# Pairing a minibinder with the strand edge of a DUF718 domain

A strand edge poses a double chemical problem: its backbone amides and carbonyls need hydrogen-bond partners, while the nonpolar side chains beside it need cover from water. Here the edge belongs to a bacterial DUF718 domain-containing protein, and the partner is a 64-residue minibinder. All structures and outcomes are computed predictions, and real binding may differ.

Target sequence: MPKFSNVVRCQVKPDAHEAFMAAFDDGPSYPGLQSQFVIKTGEHTYCSCGIWESEEALVAARPQMIGFLDTIRGLLVELSPELGLTDPVSGTVIYEEGLS

Starting binder: DYYIKSFKEKYKGKKILIIEERNEYGVRLTLIIIDGDDVRIKTITYPADSDKNYKEIFFYLLDQ

The two are predicted to dock like this:
């Protein structure tokens, strides 16, 4: 089974950076999630990335991932009317280097 | 294969992820390069019936 990834871009409220990072530090672990990291990409922007053993593992975890998003929703700024609070991208991992 | 070797040399020591979302409507490739706190995210899309392949993102990156 090829590995699968979910990459999410978001923007936090000016006063919410510590709470945002703390929520990921205390966040749930999911069956099949092999690695996860959160990177600050700009003054108020972040990118979270999860590497999963399979797409099926990600799909099985989606209800819990939505529940997690609900807990941090108040920390985020709307990216646009079209995107809402997050800009998710997912797909098959075709190349990785240095992530383990 | 040739571009993967050049890519690995150029980005040696950095964290890299390339993901592909493929369906009947098209292909989307997303590159994430992480160098400490510096993160670059690039996306390229092409039609599903295109003869282009995932190596297009390597071409793009080598030209940067």
């Amino acid at each position: 089974m090829p590995k699968f990834s979910n990459v999410v871009r978001c923007q936090v409220k000016p006063d919410a950076h510590e709470a945002f990072m703390a929520a990921f530090d205390d966040g749930p672990s999911y069956p099949g999630l092999q690695s996860q990291f959160v990177i600050k990409t700009g003054e108020h922007t972040y990118c979270s990335c999860g590497i999963w053993e399979s797409e099926e593992a990600l799909v099985a975890a989606r209800p819990q991932m939505i529940g997690f998003l609900d807990t941090i929703r108040g920390l985020l700024v709307e990216l646009s009317p079209e995107l809402g609070l997050t800009d998710p991208v997912s797909g098959t991992v075709i190349y990785e280097e240095g992530l383990s | 294969d040739y571009y993967i070797k050049s890519f690995k040399e150029k980005y040696k020591g950095k964290k890299i992820l390339i993901i592909e979302e493929r369906n009947e409507y098209g292909v989307r490739l997303t590159l994430i390069i992480i160098d400490g706190d510096d993160v670059r995210i690039k996306t390229i899309t092409y039609p599903a019936d295109s003869d282009k392949n995932y190596k297009e993102i390597f071409f793009y990156l080598l030209d940067q």

The binder's first strand pairs with the target at Thr92, Ile94, Tyr95 and Glu97. Each trial mutates the working design, initially this starting binder, and is compared with it.

## Trial 1

Swap in methionine in place of Leu17 and leucine in place of Glu20, and predicted binding is far weaker. Leu17 ordinarily rests on target Ile51, Val93 and Leu99, while Glu20 pairs with target Thr92 through its backbone. The variant has no reliable pose, leaving the cause unresolved.

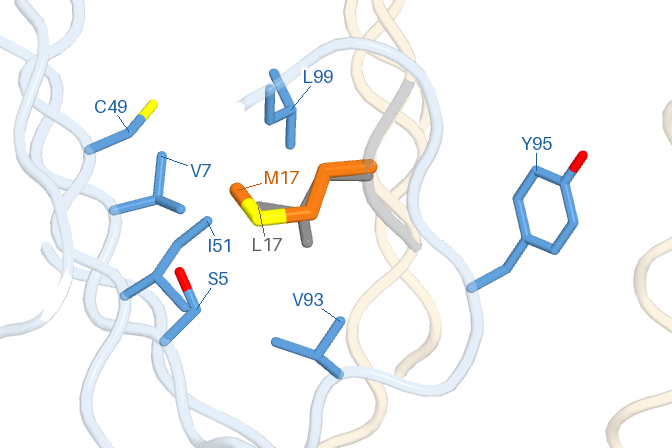
Methionine in place of Leu17 near target Ile51, Val93 and Leu99, with the old side chain gray, the new orange and target residues blue. Each close-up shows one of several predicted models, with close polar atoms joined by dashes; the discussion ignores those that don't recur across predictions.

## Trial 2

Status of glycine in place of Lys8, valine in place of Ile16, leucine in place of Ile19 and isoleucine in place of Glu20: predicted affinity retained. Gly8 nearly loses target Tyr95, and Leu19 trades target Val89 for Ser5. Val16 and Ile20 keep their backbone hydrogen bonds, which may explain the tolerance. The working design stays.

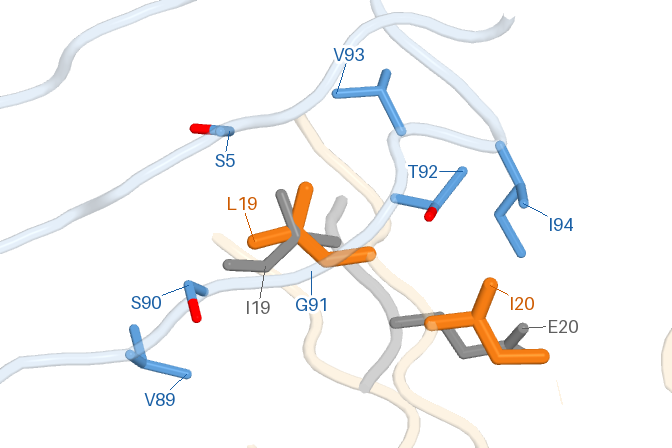
Leu19 and Ile20 beside target Ser5 and Val89 through Ile94.

## Trial 3

Proline in place of Phe7, isoleucine in place of Leu17, proline in place of Ile18 and asparagine in place of Glu20 are together predicted to be strongly unfavorable. No dependable pose emerges. Ile18 normally pairs with the backbone of target Ile94 and Tyr95; proline lacks the amide hydrogen this requires, one plausible cause among several.

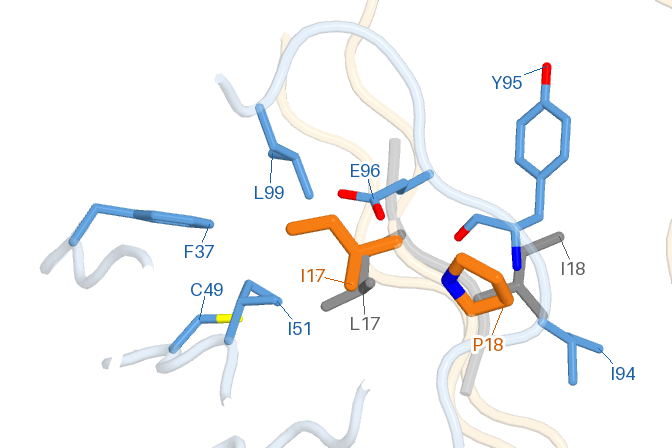
Ile17 and Pro18, overlaid on the earlier pose, near target Ile51, Ile94 and Tyr95.

## Trial 4

With isoleucine in place of Leu17 and proline in place of Ile41, the modelled binder is much weaker. Its placement becomes uncertain. Ile41 had touched target Arg9 and Cys47 from the third strand, which proline may distort, and isoleucine may fit position 17 less well.

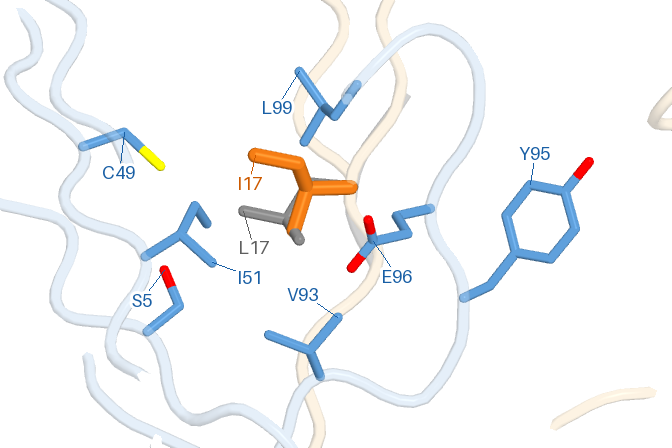
Ile17 near target Ile51, Val93 and Leu99.

## Trial 5

Status of valine in place of Lys15 and phenylalanine in place of Ile16: predicted affinity sharply diminished. The original residues lie against target Leu99 and target Tyr95 and Glu97, respectively. An aromatic ring might crowd this end of the strand, but no trustworthy pose is available to show it.

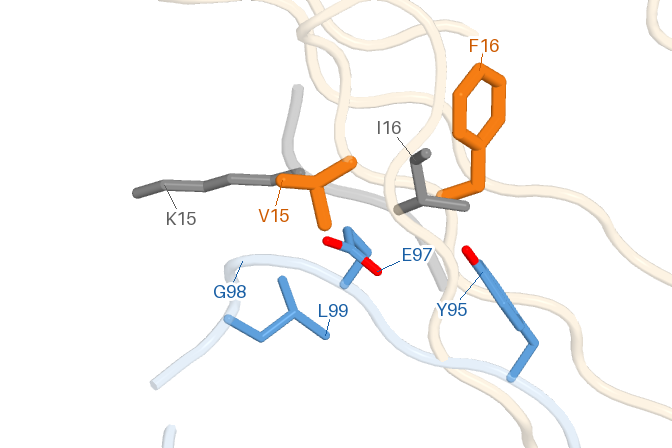
Val15 and Phe16, overlaid on the earlier pose, near target Tyr95, Glu97 and Leu99.

## Trial 6

Leucine in place of Ser6, glutamine in place of Lys8, arginine in place of Lys15 and leucine in place of Ile19 are jointly favorable for predicted binding. Arg15 reaches beyond target Leu99 to Phe37 and Gly98, and Leu19 again exchanges target Val89 for Ser5. Gln8 only grazes the target, and Leu6 makes no lasting contact. Broader coverage may help, though no mutation is isolated. All four enter the working design.

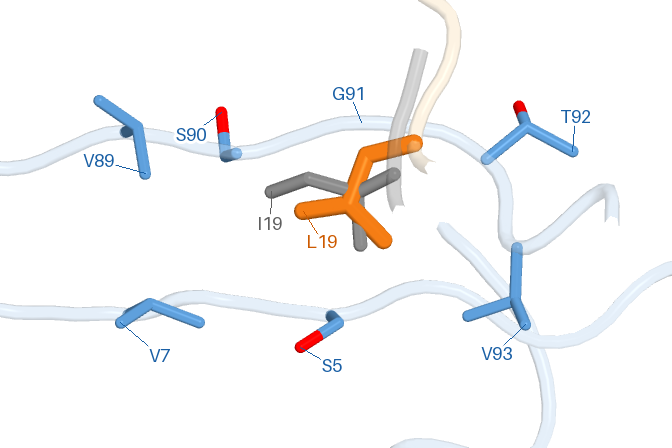
Leu19 beside target Ser5, Ser90, Gly91 and Val93.

## Trial 7

Swap in leucine in place of Tyr54 and glutamate in place of Lys55, and the binder is expected to bind more strongly. In the second helix, Leu54 gives up most of tyrosine's contact with target Ile94, and position 55 stays off the interface. The contacts do not explain the gain. Both mutations carry forward.

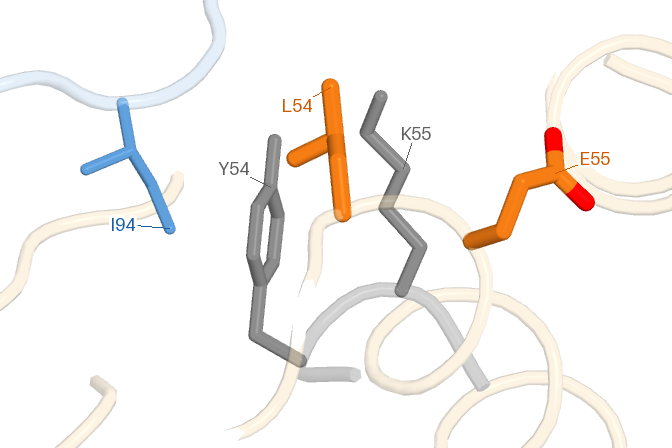
Leu54 and Glu55 near target Ile94, with the old binder overlaid on the new pose.

## Trial 8

Status of valine in place of Ile16 and glutamate in place of Ile18: computed affinity greatly diminished. The pose is no longer credible. Val16 is tolerated in trial 2, so suspicion falls on Glu18, which puts a charge where isoleucine covered target Ile94 and Tyr95.

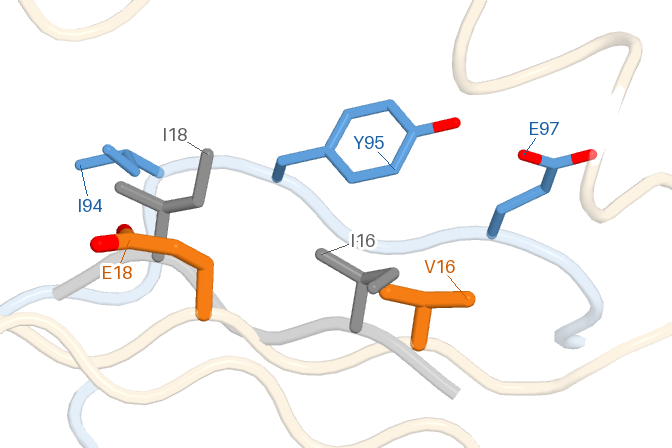
Val16 and Glu18 near target Ile94, Tyr95 and Glu97.

## Trial 9

Histidine in place of Arg15 with asparagine in place of Ile18 is predicted to be very unfavorable. No convincing complex forms. Arg15 had met target Gly98. Asparagine is uncharged but polar and a poor strand former, so it probably substitutes badly for isoleucine against target Ile94 and Tyr95.

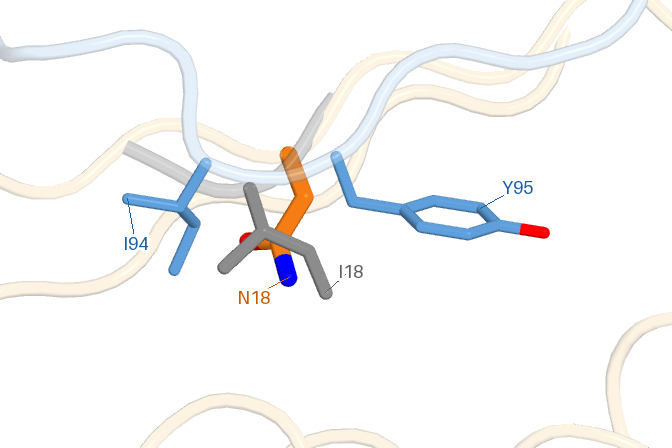
Asn18 near target Ile94 and Tyr95.

## Trial 10

Put tyrosine in place of Gln8, isoleucine in place of Leu17, glutamine in place of Leu19 and isoleucine in place of Phe58, and predicted binding weakens. Tyr8 packs against target Tyr95, which Gln8 hydrogen-bonds in the current working design, and Ile58 loses that ring. Gln19 gains hydrogen bonds to target Ser5, Val89 and Ser90, but both it and Ile17 leave target Val93. The new bonds may not repay the lost nonpolar cover.

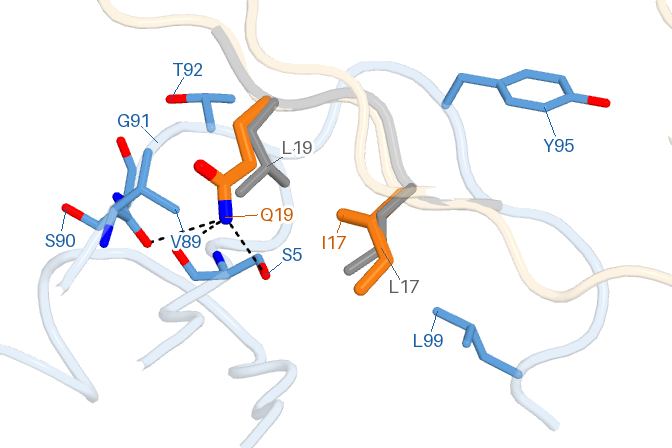
Ile17 and Gln19 near target Ser5, Val89, Ser90 and Leu99.

## Trial 11

Status of methionine in place of Gln8 and arginine in place of Ile18: expected affinity steeply diminished. The binder finds no reliable position. Methionine cannot replicate Gln8's hydrogen bond to target Tyr95, but the recurring failures at position 18 suggest that losing its hydrophobic strand residue matters more.

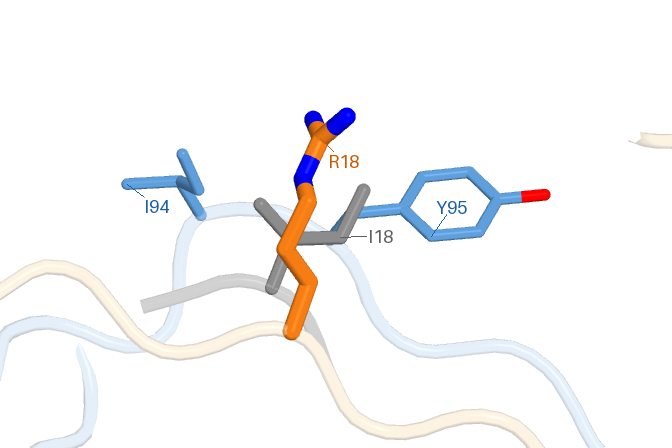
Arg18 near target Ile94 and Tyr95.

## Trial 12

Serine in place of Leu17, valine in place of Leu19, isoleucine in place of Leu29 and methionine in place of Ile34 are highly unfavorable for modelled binding. The pose is unresolved. Smaller residues at 17 and 19 could uncover target Val93. Ile34's contacts with target Phe37 and Ile39 are also at stake, whereas Leu29 only brushed target Ile94.

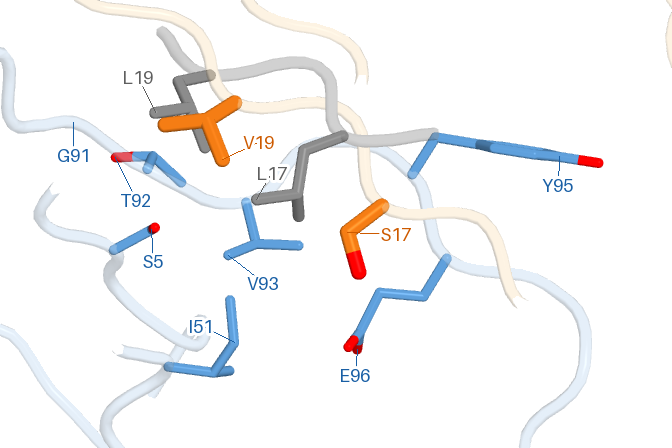
Ser17 and Val19 near target Ser5, Ile51 and Val93.

## Trial 13

Swap in leucine in place of each of Ile4, Ile16 and Ile41, plus asparagine in place of Asp37, and predicted binding strengthens. Leu4 newly reaches target Tyr95 from the first helix. Leu16 adds packing against target Glu97 while keeping their backbone pairing. Asn37, in a loop, settles against target Ile39, and Leu41 keeps target Arg9. Closer packing plausibly explains the shared gain, and all four are kept.

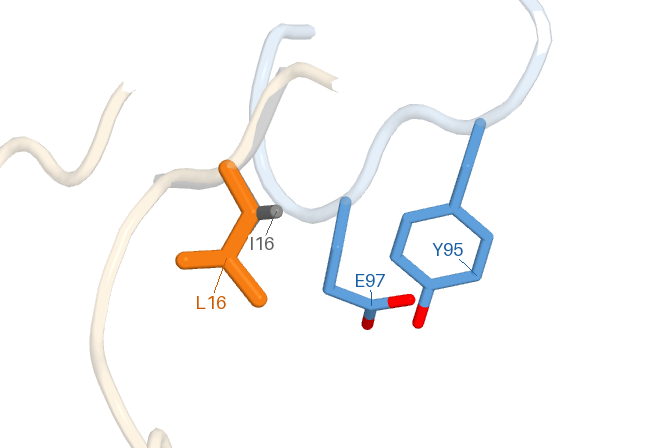
Leu16 beside target Tyr95 and Glu97.

## Trial 14

Status of valine in place of Leu4, isoleucine in place of Leu16, glutamine in place of Leu19 and proline in place of Ile34: predicted affinity greatly diminished. Ile16 preserves its contacts, but Val4 loses target Tyr95 and Pro34 loses target Phe37 and Ile39. Gln19 again gains hydrogen bonds while leaving target Val93. The likely cost is thinner nonpolar packing across the interface.

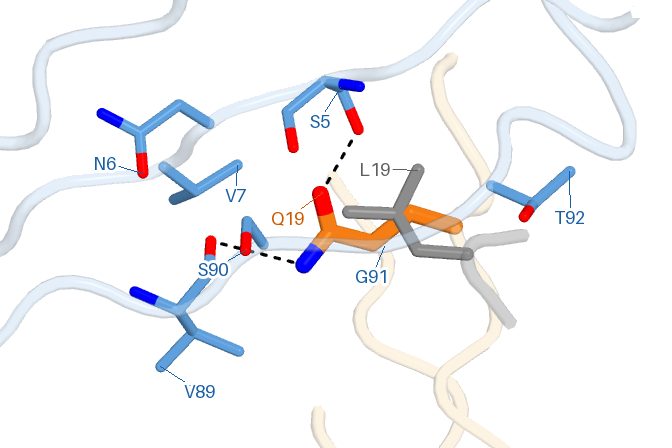
Gln19 beside target Ser5, Val89, Ser90 and Gly91.

## Trial 15

Tyrosine in place of Gln8 with arginine in place of Leu16 is strongly unfavorable for computed binding. Arg16 forms a salt bridge with target Glu97 but abandons target Tyr95, as do binder Leu4 and Phe7. The pose shifts, taking Tyr8 from target Tyr95 to the stretch from Phe37 to Lys40. The ion pair apparently cannot compensate for this rearrangement.

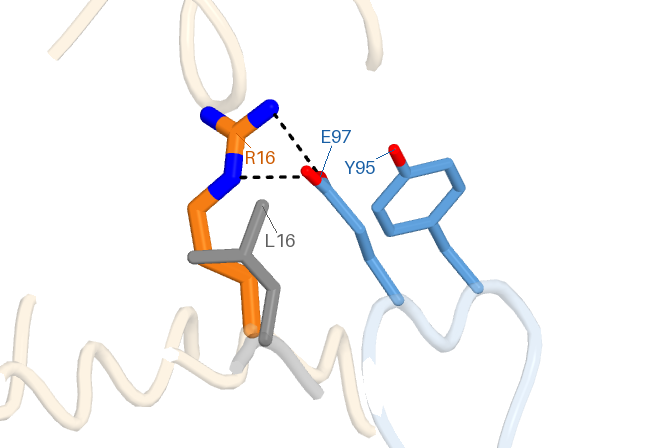
Arg16 near target Tyr95 and Glu97.

## Trial 16

With isoleucine in place of Gly26 and phenylalanine in place of Leu61, the binder ends up stronger in the prediction. Neither position holds a steady target contact before or after. Isoleucine favors strands more than glycine does, so a firmer binder fold is possible but unproven. Both join the working design.

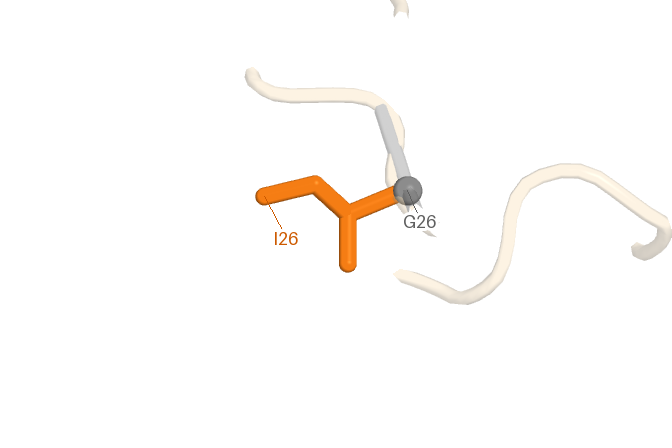
Isoleucine in place of Gly26, with no target residue close enough to draw.

## Trial 17

Status of phenylalanine in place of Glu20 and glutamate in place of Leu29: modelled affinity sharply diminished. Phe20 keeps its pairing with target Thr92 and contact with target Ile94, while Glu29 loses a faint touch on Ile94. Binder Phe7 and Phe58 both leave target Tyr95. Added bulk or charge may disturb the binder's own packing.

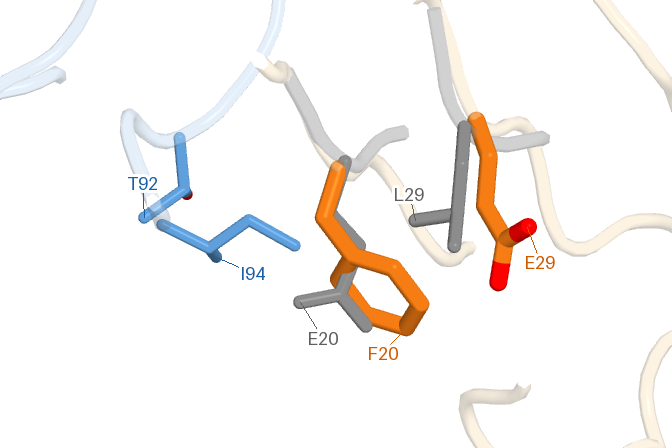
Phe20 and Glu29 near target Thr92 and Ile94.

## Trial 18

Methionine in place of Leu41 with serine in place of Phe58 is neutral for predicted binding. Met41 keeps target Arg9 and adds Val89. Ser58 and Leu4 lose target Tyr95, but binder Leu54 picks it up. Gains and losses seem to cancel, and neither mutation is kept.

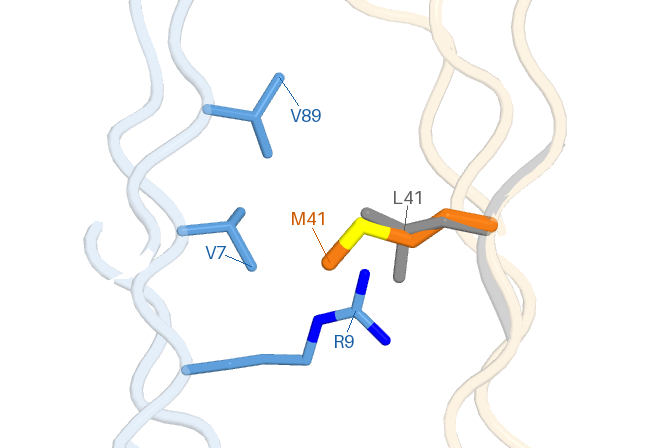
Met41 near target Val7, Arg9 and Val89.

## Trial 19

Swap in leucine in place of Arg15 and lysine in place of Leu54, and the binder is predicted to match the working design. Leu15 retains target Gly98 and Leu99 but drops Phe37. Lys54 turns a marginal contact into a hydrogen bond with the backbone of target Ile94, perhaps offsetting that loss. The working design stays.

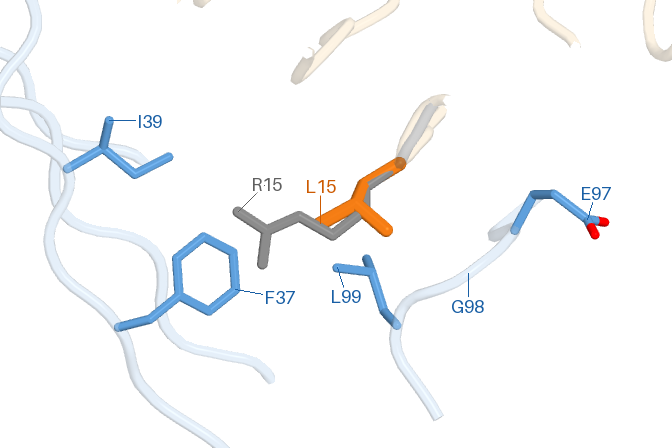
Leu15 near target Phe37, Gly98 and Leu99.

## What this target wants

The best design comes from trial 16, combines the mutations of trials 6, 7, 13 and 16, and is predicted to bind far better than the start.

Final binder: DYYLKLFQEKYKGKRLLILEERNEYIVRLTLIIIDGNDVRLKTITYPADSDKNLEEIFFYFLDQ

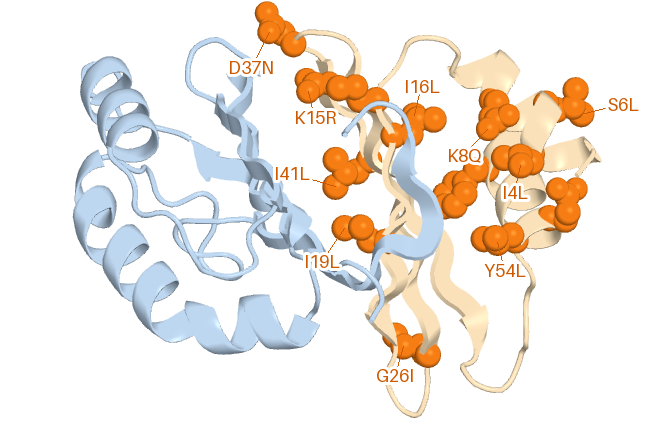
The final complex, with the target pale blue, the binder pale orange and side chains changed from the start as orange spheres.

The predictions favor an intact first strand, with binder positions 16, 18 and 20 pairing with the target backbone at Glu97, Ile94 and Tyr95, and Thr92. Aliphatic side chains suit positions 16 through 19: Leu16 and Ile18 cover target Tyr95, while Leu17 and Leu19 cover target Val93. Every variant replacing Leu17 or Ile18 fares worse, although always alongside other mutations.

Around this strand, the favored design surrounds target Tyr95 with Leu4, Phe7, Phe58 and a hydrogen-bonding Gln8, and places nonpolar Ile32, Ile34 and Val39 against the target sheet at Val7, Phe37 and Ile39. Binder positions 15, 54 and 58 appear more accommodating. The predictions argue against proline in the binder's strands, polar or charged residues at 18, and trading nonpolar cover at 16 or 19 for salt bridges or hydrogen bonds.